Q: The target is a LAGLIDADG homing endonuclease from Bacillaceae: MYTLAQALEKRGFLIKQEEDYIVFSHGNTPEERYQLEELLIDLNIPVQWEENKIYEQEPLIKSEKLEKLIWYPARNHEAGGGNGWYSWRYFSRREHGPKINTFVLETGVALLTKALSTAGIVTISSCDGHGKRAPLIAFSGKHNAAWFQLIFQQQFHDTVFNYKWYLKNTDMDTIDFTAKKIDVDWDLEKILEDTLQIARYLLQESSNLSETKRKLFRSNYKTRRKMVKEMIFEELFRWMEERYKSLEFDLNI

The starting minibinder is: NYIFDLLRFDDDDDDNEKKFRLAVEYLDDLIDELSQSSDNSPSLKRLIIKIADELSRFDFFRND

Here is the predicted structure of the unmutated complex.
Amino acid sequence: MYTLAQALEKRGFLIKQEEDYIVFSHGNTPEERYQLEELLIDLNIPVQWEENKIYEQEPLIKSEKLEKLIWYPARNHEAGGGNGWYSWRYFSRREHGPKINTFVLETGVALLTKALSTAGIVTISSCDGHGKRAPLIAFSGKHNAAWFQLIFQQQFHDTVFNYKWYLKNTDMDTIDFTAKKIDVDWDLEKILEDTLQIARYLLQESSNLSETKRKLFRSNYKTRRKMVKEMIFEELFRWMEERYKSLEFDLNI
Amino acid sequence: NYIFDLLRFDDDDDDNEKKFRLAVEYLDDLIDELSQSSDNSPSLKRLIIKIADELSRFDFFRND
Repeated sequence: MYTLAQALEKRGFLIKQEEDYIVFSHGNTPEERYQLEELLIDLNIPVQWEENKIYEQEPLIKSEKLEKLIWYPARNHEAGGGNGWYSWRYFSRREHGPKINTFVLETGVALLTKALSTAGIVTISSCDGHGKRAPLIAFSGKHNAAWFQLIFQQQFHDTVFNYKWYLKNTDMDTIDFTAKKIDVDWDLEKILEDTLQIARYLLQESSNLSETKRKLFRSNYKTRRKMVKEMIFEELFRWMEERYKSLEFDLNI
Repeated sequence: NYIFDLLRFDDDDDDNEKKFRLAVEYLDDLIDELSQSSDNSPSLKRLIIKIADELSRFDFFRND
């Protein structure tokens, strides 16, 4: 049913299927390459690694092994009030960007969280809801949340999802991307369907999205840093929206 | 507080990158503390969120 590449993608690993091998992206943390190697051994999924290339050694992998990979549990996510809170170890290293170890992320939001980071959008915490409550991804910085809201509105306003996704101001002073039920109860497969669709777009467009974000703020970063700190979220979003319209006009988009 | 002095990223300050690195280490220590707590500490979460907001804003705007 699934290929190995499809199972890895669903679990949140940044990969690309090539003709004869799977590329394990440098967007993943250095540690998780070896953690994935250990997991594949534990699941009896035989592969050969050559640096960041994965060569499958089994032509048809049993679906129960792939299901265990897809739903492999996040480490230590139940501490800290039941949310995953990520290490910022790789954030300070500019060549690595805000990389997040996939093994601390829950399946229902893992690829979307990694895709946000790949597109230059910083988050601090996430939870897929465990099939019992609303999923969430908490942004770090109003500018990241406002930028994502603009992307989401521009790209997905007519998209039919299993759930109603929106940004929510929380009583902890974060802005979270979260969902409401429409017709169906919380179902991790259906949450994953929705988040995969968003994540794949962000990964496909990551370079363009990062560049456009920077163009919105390009003139006088010092002044813009102060402005972003002082504006409330709604003001910042409206400012970004107007700035984006101006940028589209100049580029004939 | 020590952490809030680190988070003062003055323009053209040669120490900003050192301050950023130390603040990231401080943030990771707080996240480790949260992950070991059996209690849901709202004050610790708020502190983590405030520090992360400053770091993500500085990181984005330190390029051009």

A: All structures and binding effects discussed here are predicted by computation, not measured in a laboratory.

Q: What does D53S, in the binder's third helix, do?

A: Predicted binding is essentially unchanged, so the parent sequence stays. The aspartate hydrogen-bonds to the backbone of target G141, while serine only grazes S140 and G141, suggesting that bond is dispensable.

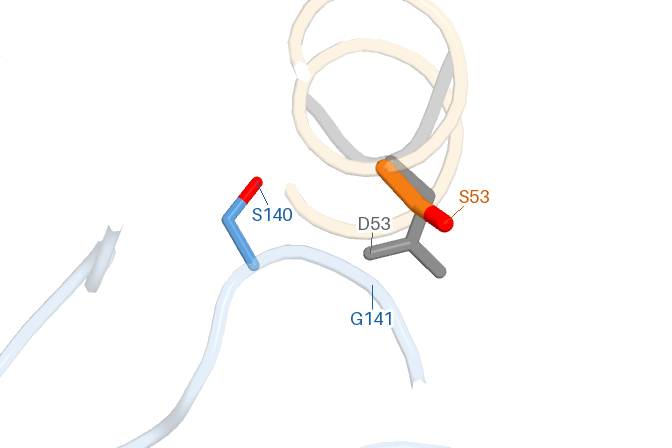
D53S beside target S140 and G141, with the old side chain gray, the new one orange and target residues blue. In every panel, a dashed line is a polar contact in that particular model; some don't hold up in repeat predictions, and the text doesn't count them.

Q: And L55W, in the same helix?

A: It is predicted to weaken binding and is dropped. Leucine rests against target W88, and tryptophan reaches F91 too, but binder A52 loses target I124. The larger ring may disturb neighboring packing.

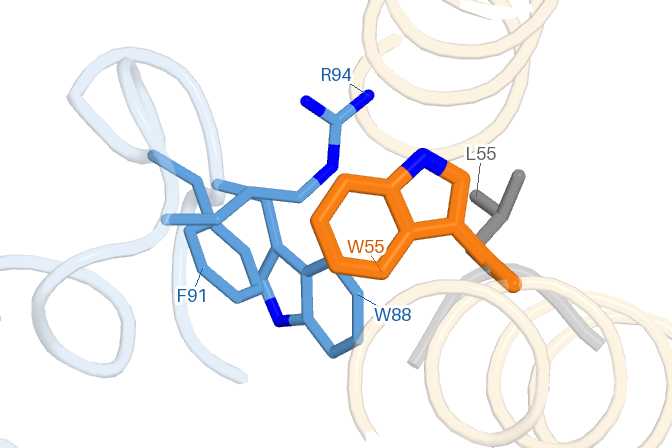
L55W with target W88, F91 and R94.

Q: What about F60H, farther along?

A: Predicted affinity decreases, so F60 stays. Phenylalanine lies against target H143, K213, R214 and F217, whereas histidine leaves that patch and merely brushes R93.

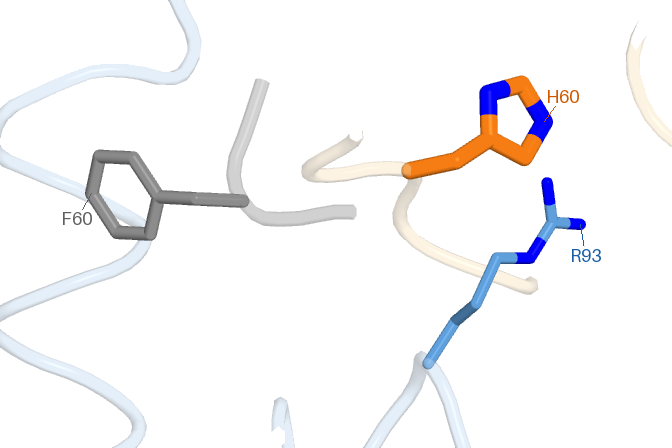
F60H near target R93, with the old binder laid onto the new pose.

Q: Suppose F60W comes with R62E, in the binder's tail?

A: The calculation disfavors the pair, and it is discarded. Tryptophan also leaves the H143 patch, settling on target R94. Binder R62 has no steady partner, and glutamate only skims target R214, R218 and R224. Vacating the patch may be the cost, though the edits are not separated.

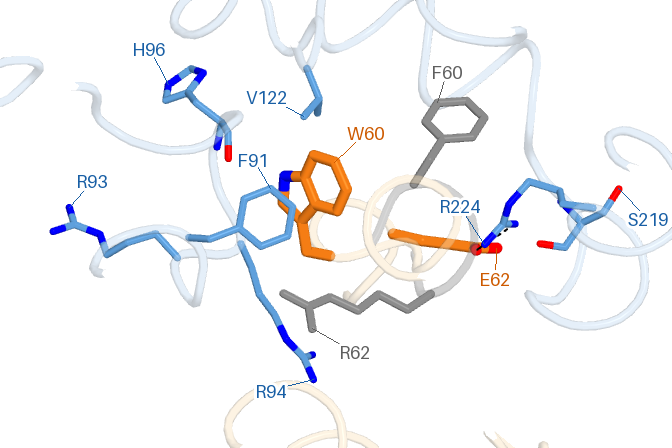
F60W and R62E near target R93, R94 and R224, with the old binder laid onto the new pose.

Q: How do D59K and F60D fare together in the third helix?

A: They are predicted to strengthen binding, and this becomes the parent sequence. Lysine keeps the contact with target F91, adds V122 and hydrogen-bonds to the backbone of R94 and H96. Binder D60 stays in phenylalanine's patch, trading broad packing for a hydrogen bond to target H143 and a salt bridge with K213. Either edit, or both, could be responsible.

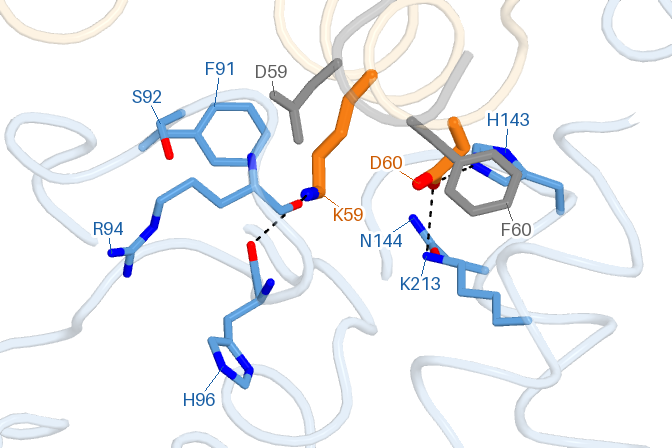
D59K and F60D with target F91, R94, H96, H143 and K213.

Q: What happens with K45Q, earlier in that helix?

A: Predicted binding is sharply reduced, so K45 stays. Lysine lies against target W85 and M172, probably using its long hydrocarbon stem. The variant cannot be placed reliably, leaving glutamine's contacts unknown.

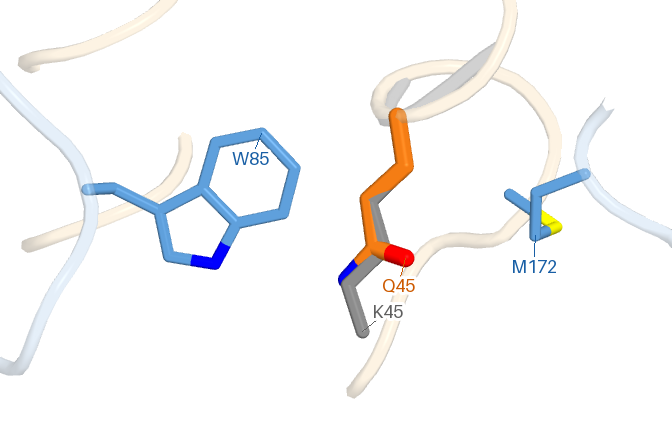
K45Q with target W85 and M172, the variant laid onto the earlier design's pose.

Q: And L55D with K59R, also in that helix?

A: This is expected to be a much weaker binder and is set aside. Binder L55 normally touches target W88, and K59 touches F91 and V122, but the variant has no dependable placement. A charge against W88's ring is a plausible problem, though arginine may contribute.

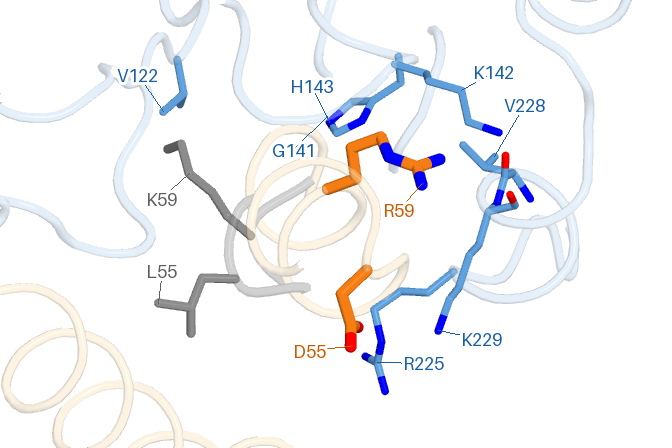
L55D and K59R near target V122, H143 and R225, the variant laid onto the earlier design's pose.

Q: What about the tail edits R62V and D64S?

A: Predicted affinity decreases steeply, and neither is kept. Binder R62 touches target R93 despite their like charges, and D64 grazes R218. The variant's position is uncertain, and these modest contacts do not explain the loss.

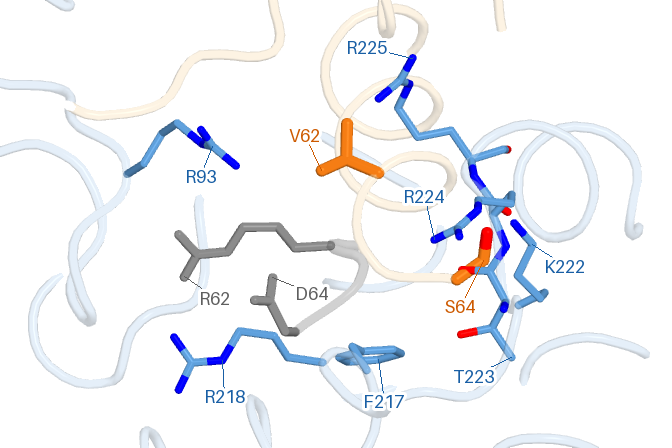
R62V and D64S near target R93 and R218, the variant laid onto the earlier design's pose.

Q: What does S35N do in the second helix?

A: Predicted binding stays about level, so serine remains. It sits against target G81 and G82, while asparagine hydrogen-bonds to the backbone of G80 and W85. Such bonds may only replace those made with water.

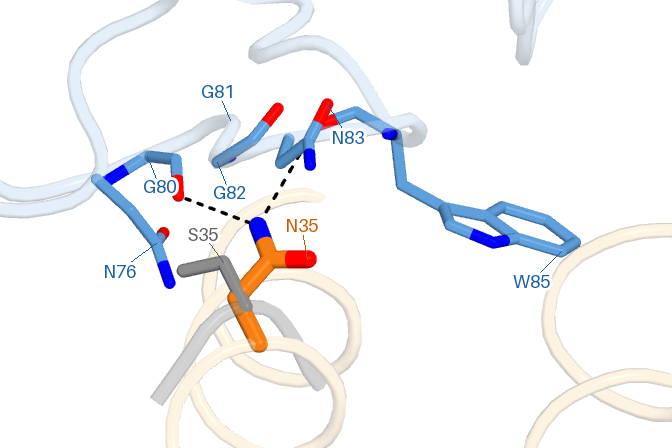
S35N with target G80, G81, G82 and W85.

Q: And E17S in the second helix with A52G in the third?

A: The pair is strongly disfavored by the calculation and dropped. Binder E17 forms a salt bridge with target R93, while A52 nestles against W88 and I124 and bonds to S140 through its backbone. No reliable complex emerges; lost charge, lost packing or glycine's tendency to loosen helices could each matter.

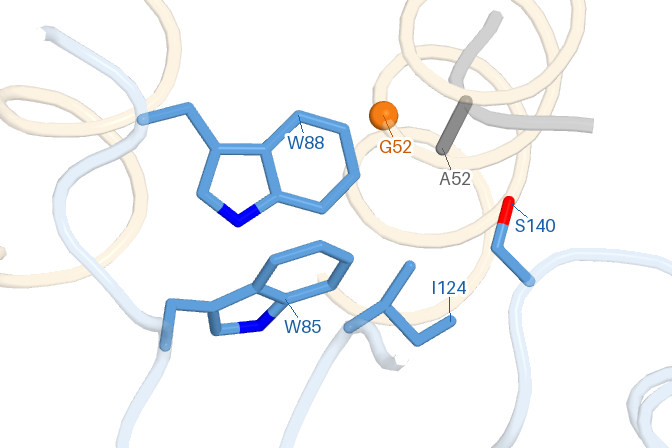
A52G with target W85, W88, I124 and S140.

Q: How about D11L, in an early loop, with F61V in the third helix?

A: They are predicted to weaken binding greatly, so the parent sequence stands. Binder D11 only grazes target K222, but F61 fits against H143, F217, R225 and V228. Valine may be too short for that site, although the variant's placement is uncertain and D11L could share the blame.

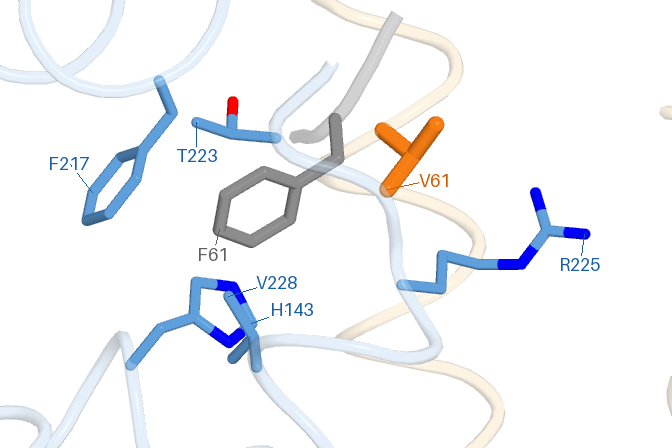
F61V near target H143, F217, R225 and V228, the variant laid onto the earlier design's pose.

Q: What comes of D32E, in the second helix, with K59A?

A: Predicted affinity hardly moves, and neither is adopted. Binder D32 touches target G80, while glutamate finds no lasting partner. Alanine touches target F91 and R93 without lysine's hydrogen bonds, suggesting those are not essential.

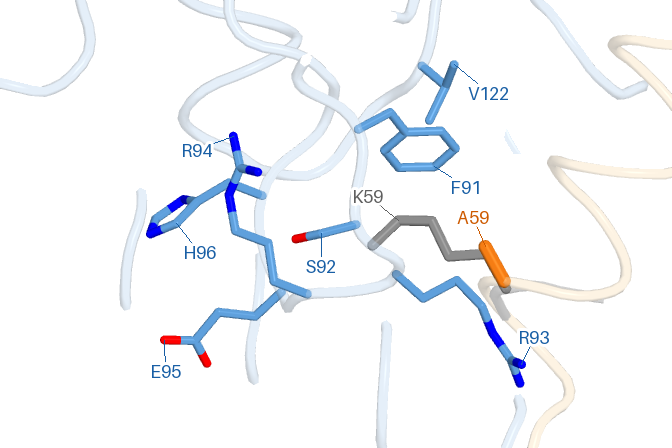
K59A with target F91, R93, R94, H96 and V122.

Q: And F61V with its helix neighbor R57Q?

A: Predicted binding is reduced, so both are dropped. Glutamine trades arginine's contacts with target R225 and K229 for H143 and V228. Valine leaves phenylalanine's site for target Y221 and R224. Both steps containing F61V lose ground, though neither isolates it.

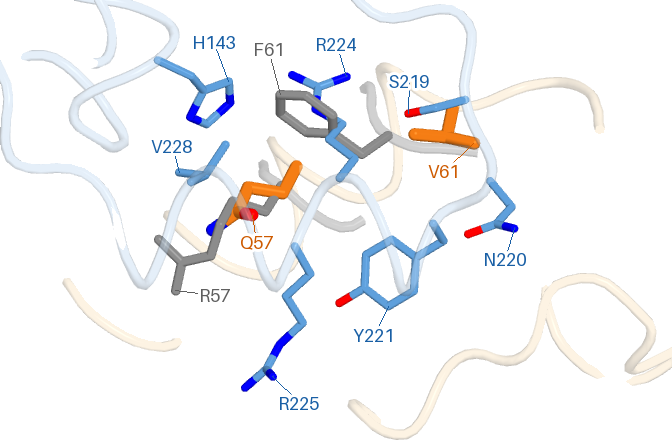
R57Q and F61V with target H143, Y221, R224, R225 and V228.

Q: What does R57M do alone?

A: Predicted affinity increases, making this the parent sequence. Methionine keeps the packing against target R225 and K229 without putting a positive charge beside K229, which probably relieves repulsion. Elsewhere, binder D10 gains a salt bridge with target K222, and binder F9 meets target Y221.

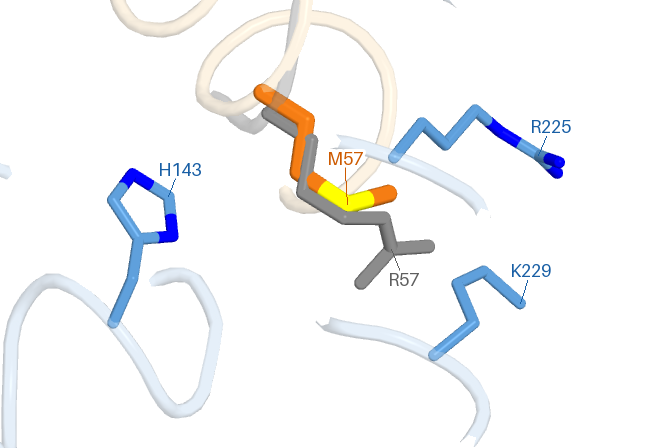
R57M with target H143, R225 and K229.

Q: How about L27F, in the second helix?

A: The calculation has no clear preference, so leucine stays. Both side chains lean on target W88, and the larger ring finds no new partner.

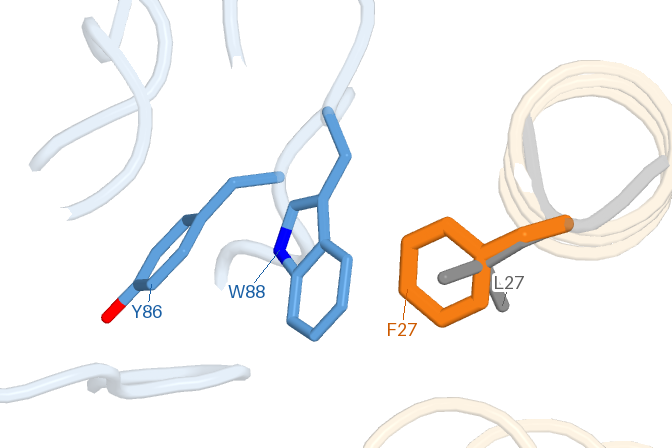
L27F with target Y86 and W88.

Q: What if K59A accompanies the reversal D60F?

A: Predicted binding is about the same, and the parent sequence holds. Alanine retains target F91 but loses lysine's bonds to the backbone, now at S92 and R93. Phenylalanine replaces aspartate's polar bonds with packing against target H143, N144, W147, K213, F217 and M240. This patch apparently accepts either chemistry.

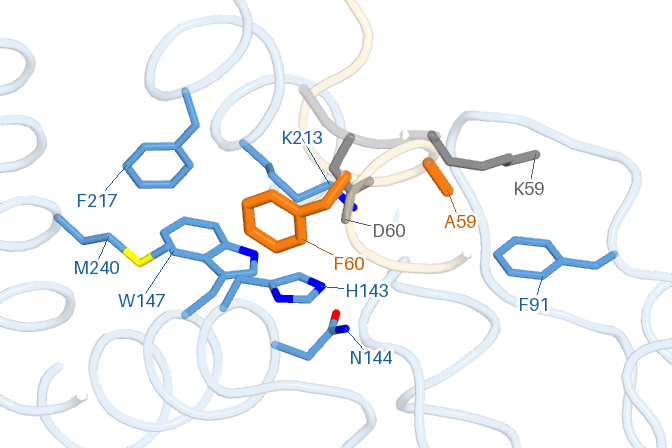
K59A and D60F with target F91, H143, W147, K213 and F217.

Q: And F58Y with F61M, in the third helix?

A: Predicted affinity is little changed, and neither is carried forward. Tyrosine touches target Y221 as phenylalanine does. Methionine loses target Y221 and R225 but keeps H143, F217, R224 and V228, suggesting a long hydrophobic side chain can stand in for the ring.

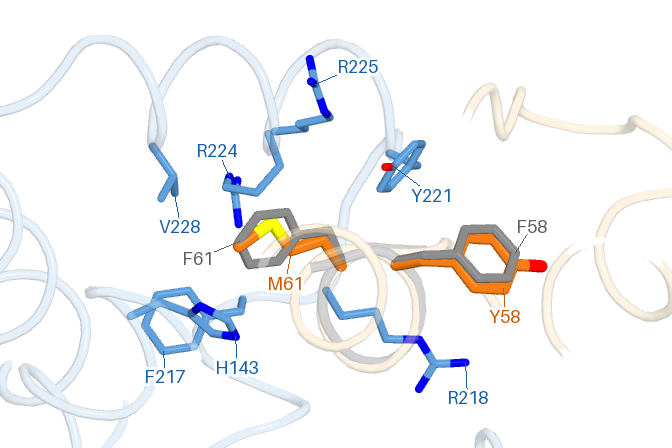
F58Y and F61M with target H143, F217, Y221, R224 and V228.

Q: Which design comes out best overall?

A: The one carrying R57M, D59K and F60D, which is expected to be a stronger binder than the start: NYIFDLLRFDDDDDDNEKKFRLAVEYLDDLIDELSQSSDNSPSLKRLIIKIADELSMFKDFRND

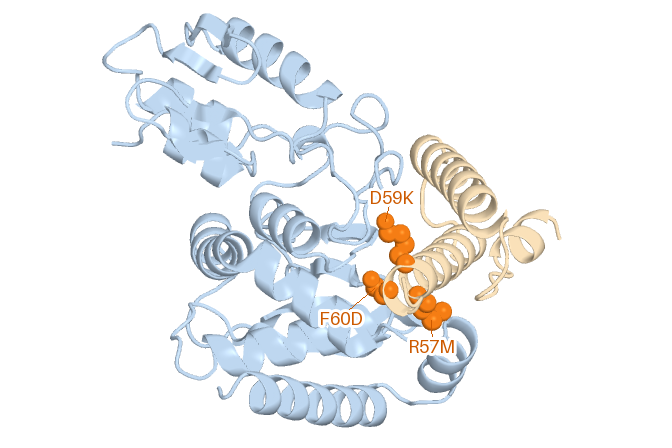
The final complex, with the target pale blue, the binder pale orange and side chains that differ from the start as orange spheres.

Q: So what does this target want from a binder?

A: The predictions favor hydrophobic cover for target W85 and W88, supplied by binder V24, L27, I31, L34, I48, I49, A52 and L55, with lysine kept at 45. Binder position 27 tolerates phenylalanine, but 55 prefers leucine to tryptophan.

Near target R225 and K229, they favor uncharged methionine over arginine at binder position 57. Position 60 does best with a side chain that stays against target H143 and K213, either aspartate or phenylalanine, and 61 with phenylalanine or methionine. Position 59 accepts lysine or alanine.

They disfavor glutamine at binder position 45 and histidine at 60. Paired edits also argue, less specifically, against valine at 61, tryptophan at 60, aspartate at 55, E17S with A52G, and stripping the tail's charges.